The site on this DUF3887 domain-containing protein from Mycolicibacterium sarraceniae poses a mixed chemical problem. A strand offers backbone hydrogen bonds, nonpolar side chains lie between it and the neighbouring helices, and charged residues border both. A binder has to cover the greasy surface without stranding polar groups.

Target sequence: MPLRSERTLDDMGNEIDPLESVAVAVRQARDAGYTWQQIRAVLGEPPATPALPEAEELARTVIDDLAHARWADVSARFDATMRDGLTDEELAQGWEHIAGLAGGYQSHRDTDAVRVGDFTTTNTPLTFAAGEFVARISFRDDRTIAGLYILDPNAAGAQAR

Starting minibinder: MSFEELLKKGKLKKPVLLFGTKEEVEEILKSYKGRVVYYRRKKLSPDDKGFYKIYAVEEEEEQ

A model of the two together, with the target as the first chain:
Amino acid sequence: MPLRSERTLDDMGNEIDPLESVAVAVRQARDAGYTWQQIRAVLGEPPATPALPEAEELARTVIDDLAHARWADVSARFDATMRDGLTDEELAQGWEHIAGLAGGYQSHRDTDAVRVGDFTTTNTPLTFAAGEFVARISFRDDRTIAGLYILDPNAAGAQAR
Amino acid sequence: MSFEELLKKGKLKKPVLLFGTKEEVEEILKSYKGRVVYYRRKKLSPDDKGFYKIYAVEEEEEQ
Repeated sequence: MPLRSERTLDDMGNEIDPLESVAVAVRQARDAGYTWQQIRAVLGEPPATPALPEAEELARTVIDDLAHARWADVSARFDATMRDGLTDEELAQGWEHIAGLAGGYQSHRDTDAVRVGDFTTTNTPLTFAAGEFVARISFRDDRTIAGLYILDPNAAGAQAR
Repeated sequence: MSFEELLKKGKLKKPVLLFGTKEEVEEILKSYKGRVVYYRRKKLSPDDKGFYKIYAVEEEEEQ
């Protein structure tokens, strides 16, 4: 007959696993109506999965494909939600609209990659002939694209903070 | 006011692309605090489970 009394426990019957205590606190905060963002701001994230090491290269590849109108190569990286929600024609219209207003894509600068929740979020400054933007591309751990955003630099900086 | 009218009046100073889930797009839109956001189309199709397609935002002139 195995004995279960040896959880080392503490003599008070309290839980000895701090991770279980955090999980309870998170559940209680959710029940009280706090959003995940609010909980994260107070508790910090648990030991996080690092950002994908290849995220910078993936982002540059996507940007180069956009710049060369290789829409199918971009959408081939979409996750299921992106694929269901965005056609190659709509992707093309979006990029070409920005390029038309900003005078054509010229180059990009260094990509910054950080873990944000379940995603690796990249930010890559883009230079167009008459404007500057930031390409923000969110990747899942399986390297599919979960979101694709072209932002003005001020909005990208505010969001990153 | 239509997208074309906003563009002609110079109100569309920050073209963007926001293609992503409802949750992610709404979070990005919060960073435009104080800015009027223009959706080229209604936010969601009838069958959309939370995917957004946004092509421009309007810059706010609030003092």

All structures and binding outcomes here were computed, with no affinity measurements behind them. The binder had 63 residues, and every higher residue number below belongs to the target. Its first strand began paired with target L148 and I150, and each variant was built on the running best.

## Variant 1

The binder with P15E, F19Y and K53H was a weaker predicted hit than the running best. It had no reliable pose. P15 had rested on target L101 and F133, F19 on L86 and L91, and K53 had salt-bridged E90. Adding polarity to greasy contacts and shortening the lysine could each have hurt.

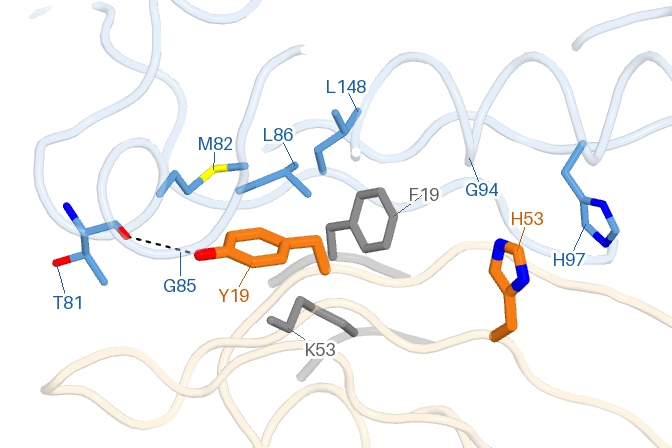
F19Y and K53H near target G85, L86 and L148, with old side chains gray, new ones orange and target residues blue. Dashes in these pictures mark polar contacts in a single prediction; the description keeps to bonds found in a majority of the models.

## Variant 2

Given K14R, V16H and F19V, the model expected diminished binding. No convincing complex emerged. K14 had lain against target D152 and V16 had only grazed I98, I150 and D152. Valine probably could not fill the space F19 occupied against L86 and L91.

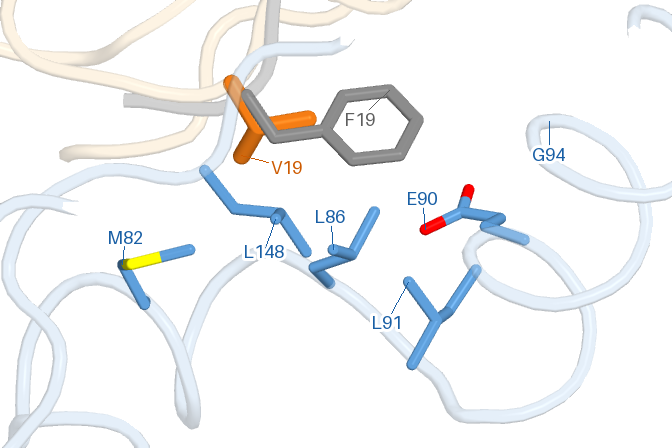
F19V with target L86, L91 and L148.

## Variant 3

After L18M, E24F and I28F, the binder was predicted to bind more loosely. Its placement became uncertain. All three original residues had touched target Y149, E24 through a hydrogen bond. Phenylalanine could not supply that bond, and two new rings may have crowded the tyrosine.

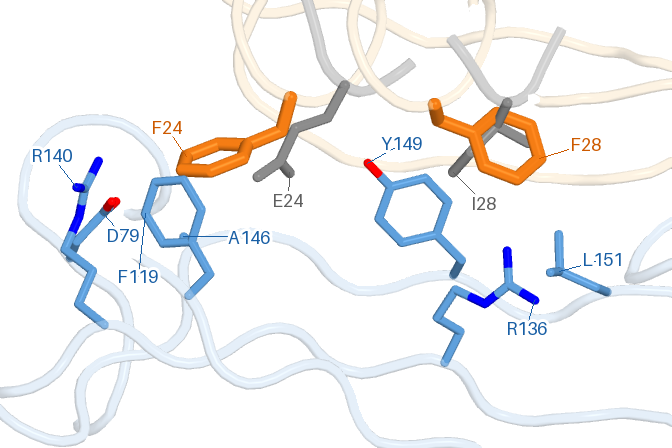
E24F and I28F with target F119, Y149 and L151.

## Variant 4

With L17P, F19L and V25Y, predicted binding went down sharply. No dependable pose remained. L17 had hydrogen-bonded to target I150 through its backbone, and proline, lacking an amide hydrogen, likely disrupted that pairing. Shrinking F19 and enlarging V25 beside Y149 may have contributed.

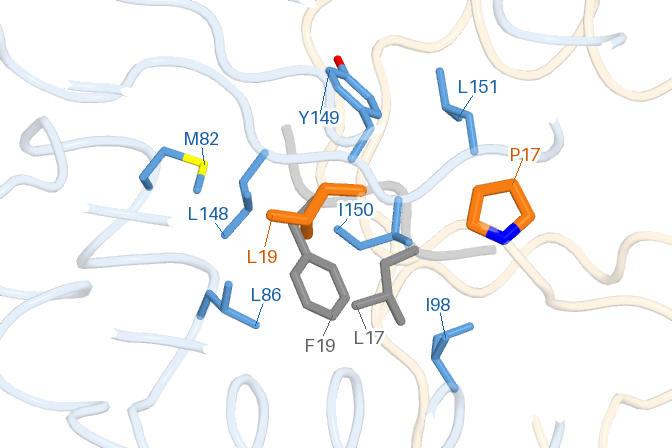
F19L and L17P with target L86, L148 and I150.

## Variant 5

With F3L, P15D and E24T installed, the model rated the binder inferior. It could not place it with confidence. F3 had leaned on target H97, and E24 had reached Y149. Threonine may have been too short, and aspartate looked ill-suited to the nonpolar L101 and F133 beside position 15.

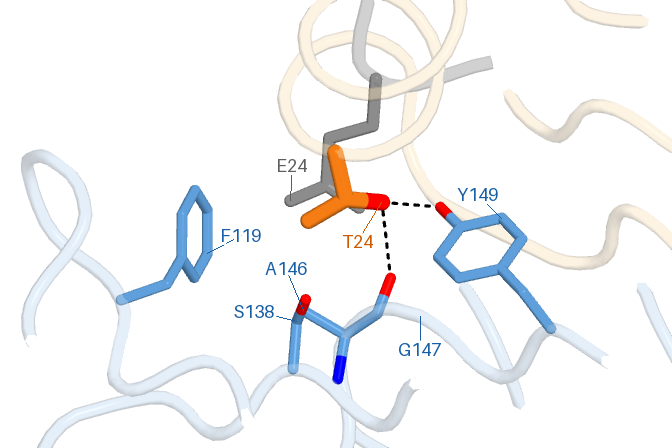
E24T with target F119, S138 and Y149.

## Variant 6

The binder with L7Q, E27N and K53R was a comparable predicted hit to the running best. Arginine lost the lysine's hydrogen bond to target G85 but kept the E90 salt bridge and L86 packing, suggesting that either long cation served. Positions 7 and 27 remained marginal.

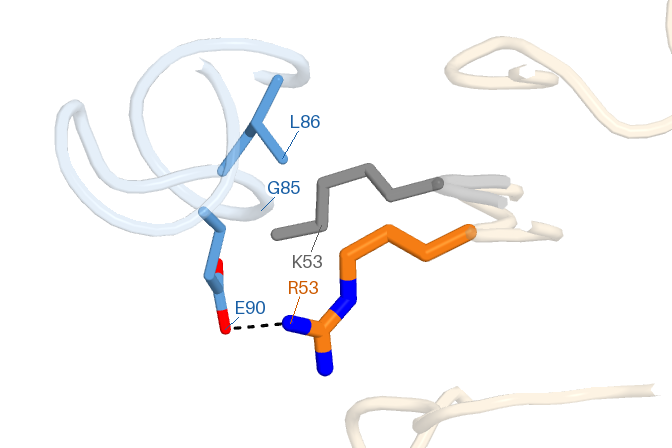
K53R with target G85, L86 and E90, the old binder overlaid on the new pose.

## Variant 7

Given F3P, E24R and E27S, the model expected essentially unaltered binding. R24 still touched target F119 and hydrogen-bonded to Y149, adding a bond to S138, so length and polarity seemed to matter more than charge. Position 3 left H97, which binder Y55 picked up, while S27 merely brushed Q159.

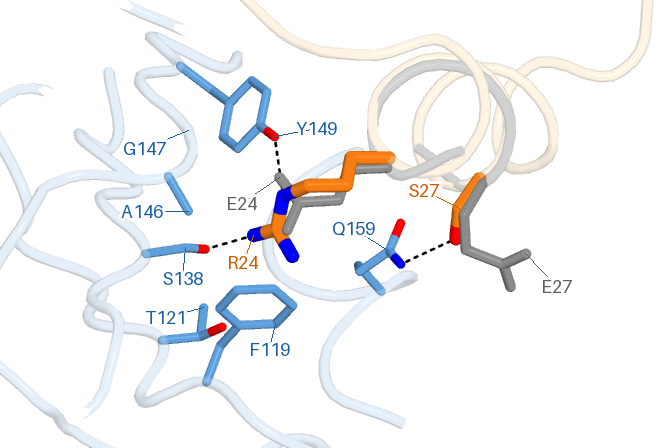
E24R and E27S with target F119, S138, Y149 and Q159.

## Variant 8

After E24R, E27D and Y32F, the binder likely bound more loosely in the model. The pose was unresolved. Since E24R had just been tolerated and E27 made no steady contact, suspicion fell on Y32F, which removed the hydroxyl available to bond with target D152.

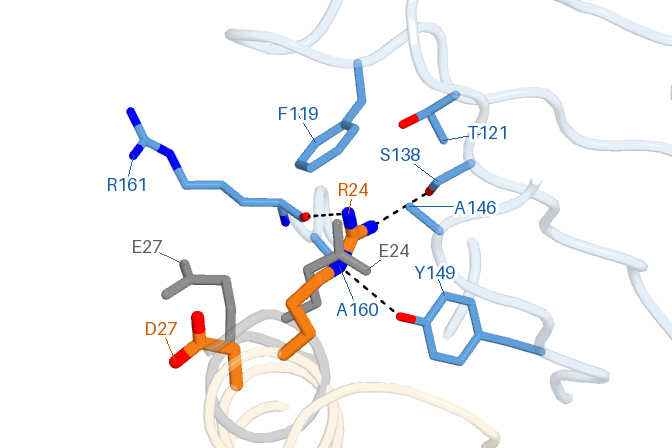
E24R and E27D with target F119, S138 and Y149.

## Variant 9

With L17M, R41K and P46K, predicted binding went up. M17 kept the leucine's backbone pairing and its packing on target G94, I98 and I150, and also reached W95 and L148. K41 only skimmed E90 and K46 made no lasting contact, so flexible methionine was the likeliest contributor, though untested alone. This became the running best.

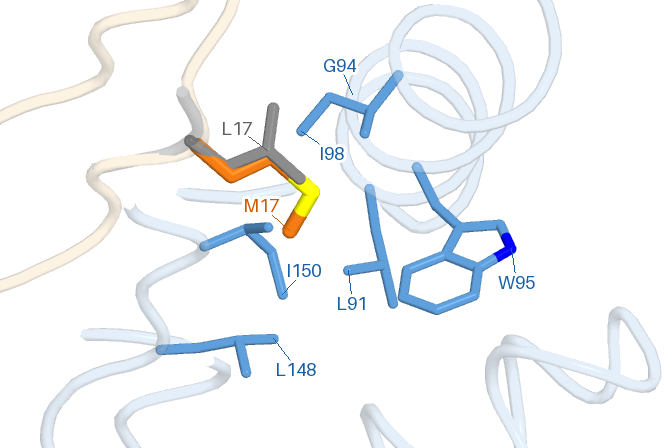
L17M with target W95, I98, L148 and I150.

## Variant 10

With M17Y, E27L and L44W installed, the predicted binder was far inferior. It had no credible pose. A rigid tyrosine probably did not fit where methionine had threaded between target G94 and I150. E27's hydrogen bond to Q159 also went, whereas L44 had had no steady partner to lose.

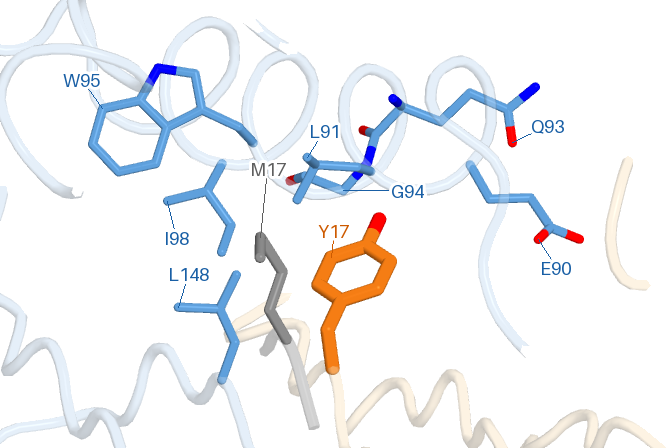
M17Y with target G94, W95 and I98, the variant overlaid on the earlier pose.

## Variant 11

The binder with E4L, F19R and K41R was a much weaker predicted hit than the running best. Docking was inconclusive. E4 had made no steady contact and K41R restored the starting residue, which pointed to the charge introduced at position 19, against target L86 and L91.

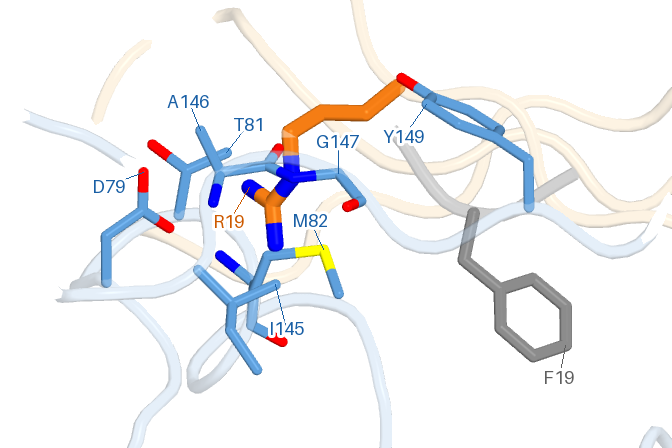
F19R with target M82, A146 and G147, the variant overlaid on the earlier pose.

## Variant 12

Given S31K, R40Y and Y55L, the model expected binding to stay about level. Position 55 traded target Q93 and G94 for H97, and binder F19 picked up G94, perhaps compensating. K31 lay on A155 as serine had, and Y40 found no stable partner.

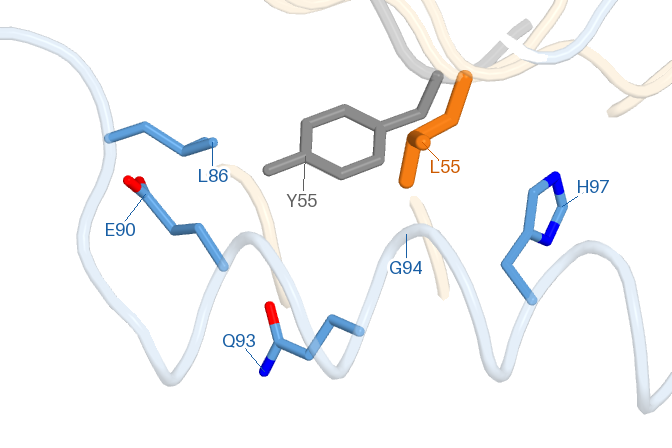
Y55L with target Q93, G94 and H97.

## Variant 13

After L7K, V16L and Y39L, the binder was predicted to bind tighter. L39 settled on target H97, K7 withdrew from H97 and L101, and L16 made only glancing contacts. Elsewhere, binder T21 hydrogen-bonded to Y149, Y32 met L151, and E24 exchanged F119 and S138 for a salt bridge with R136. The gain may have reflected overall reseating, and all three mutations were kept.

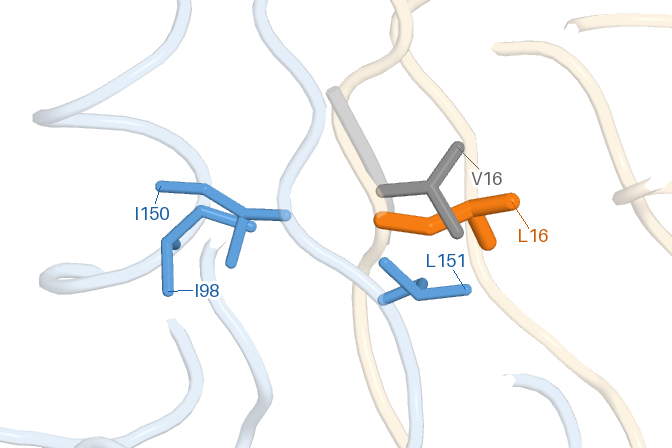
V16L with target I98, I150 and L151.

## Variant 14

With P15T, T21S, S31R and F51I, predicted binding fell steeply. The pose shifted. T15 kept the proline's neighbours, but I51 lost target G85 and L86, S21 lost F119 and the Y149 bond, and R31 loosened from A155. Binder M17 left I98 and Y32 lost its D152 bond, so the damage appeared widespread.

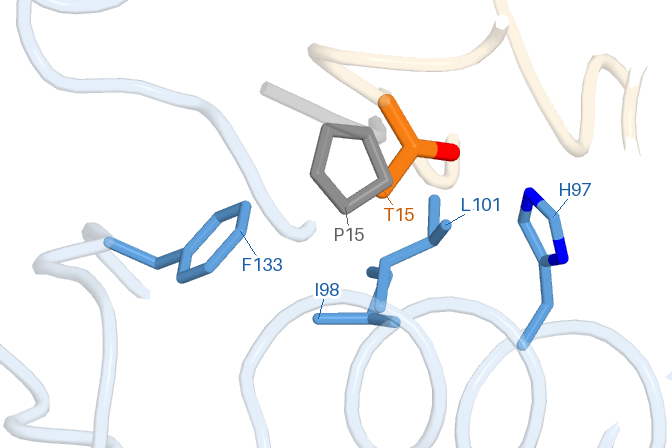
P15T with target H97, I98, L101 and F133.

## Variant 15

With M17L, V25E and K53Y installed, the model judged the binder greatly inferior. It found no trustworthy pose. Leucine at 17 had docked in the starting design, so losing the salt bridge from K53 to target E90, or placing a carboxylate beside Y149, seemed more damaging.

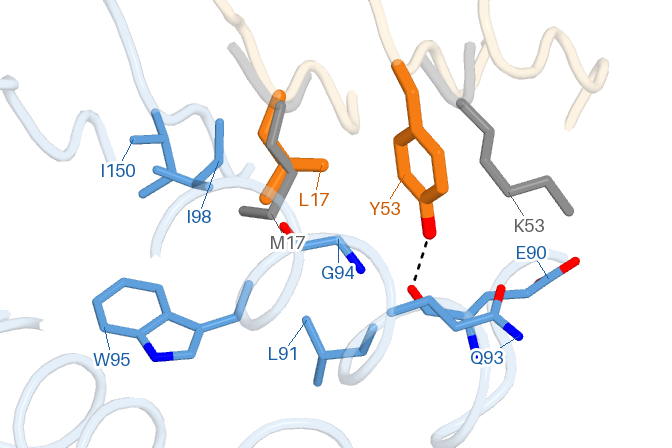
M17L and K53Y with target E90, G94, I98 and I150.

## Variant 16

The binder with T21P, L44F, F51Y and Y55W was a stronger predicted hit than the running best. Y51 hydrogen-bonded to target D79 and R140, as phenylalanine could not, while F44 covered T81, M82 and G85, where leucine had made no steady contact. W55 lay on E90 and H97. P21 kept F119 but lost the Y149 bond, and binder E24 left R136 for S138 and Y149. Better coverage around M82 plausibly helped, and all four were carried forward.

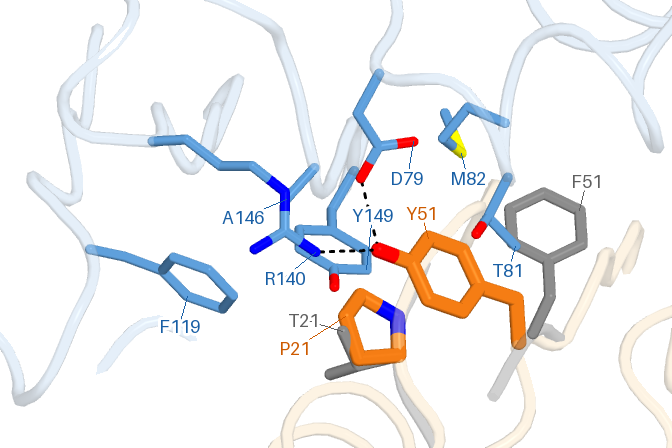
F51Y and T21P with target D79, M82, F119 and R140.

## Variant 17

Given I28D, L39F and F44Y, the model expected greatly diminished binding. D28 gained a salt bridge to target R136 but gave up the isoleucine's packing on Y149, apparently a poor exchange. Y44 kept the phenylalanine's contacts, and F39 lost only a light touch on H97.

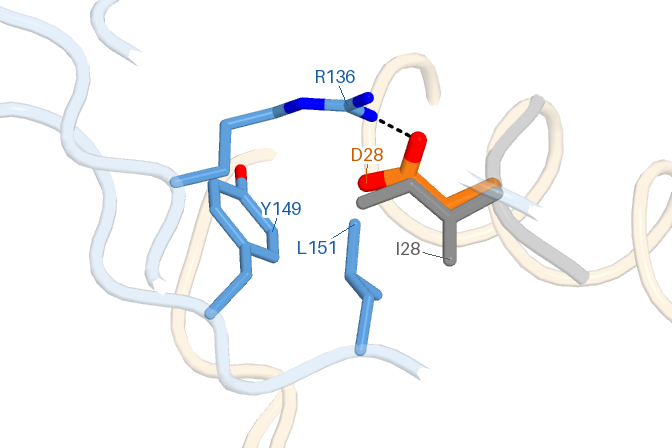
I28D with target R136, Y149 and L151.

## Variant 18

After L12I, S31K and G50E, the binder likely bound tighter, according to the model. K31 stayed on target A155, I12 and E50 made no steady contact, and binder K46 newly packed against A80, T81 and D84. The mutated residues' own contacts did not explain the gain. This became the running best.

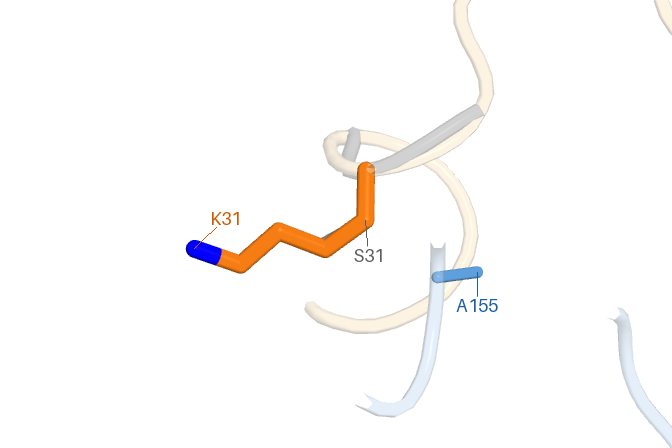
S31K with target A155.

## Variant 19

With F19S, R40K and F44Q, predicted binding dropped heavily. S19 retained the backbone bond to target L148 but lost all packing on M82, L86, L91 and G94, suggesting that strand pairing alone was insufficient. K40 lost the arginine's salt bridge to E90, and Q44 left T81 and M82.

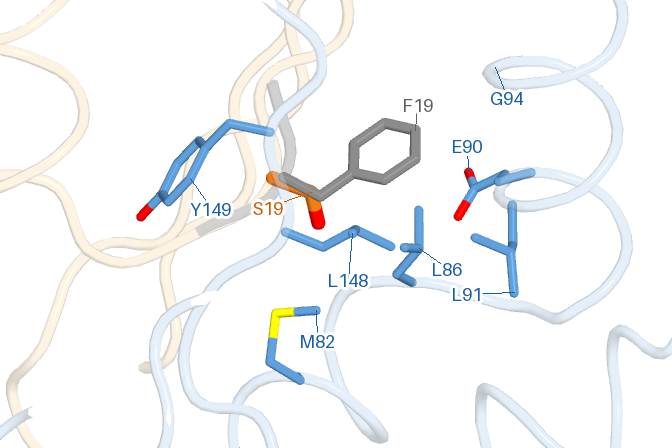
F19S with target M82, L86, L91 and L148.

## The final design

Variant 18 was the best overall, with a confidently modelled interface and far better predicted binding than the start. It carried the mutations of variants 9, 13, 16 and 18.

Final sequence: MSFEELKKKGKIKKPLMLFGPKEEVEEILKKYKGRVVYLRKKKFSKDDKEYYKIWAVEEEEEQ

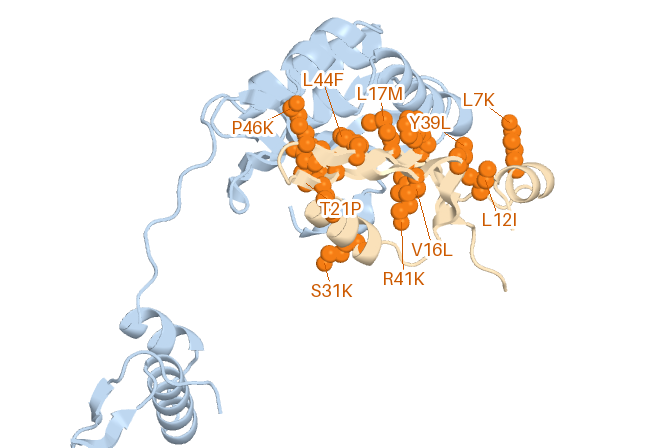
The final complex, target pale blue and binder pale orange, with side chains differing from the start as orange spheres.

The predictions favored a binder strand paired with target L148 and I150, carrying flexible methionine at 17 and phenylalanine at 19. Every variant that replaced F19 fared worse, though always alongside other mutations. On one flank, they favored F44 and Y51 over target M82, with the tyrosine bonding to D79 and R140, and a long cation at 53 for E90. On the other, they favored a long polar residue at 24 and aliphatic I28 around Y149, with Y32 reaching D152. Binder P15 covered target L101 and F133.

The predictions argued against proline or tyrosine at 17, small or polar residues at 19, and acids at 15 or 28. Like charges remained close between binder K49 and target R140, and between binder E58 and target D152, and relieving them went untested.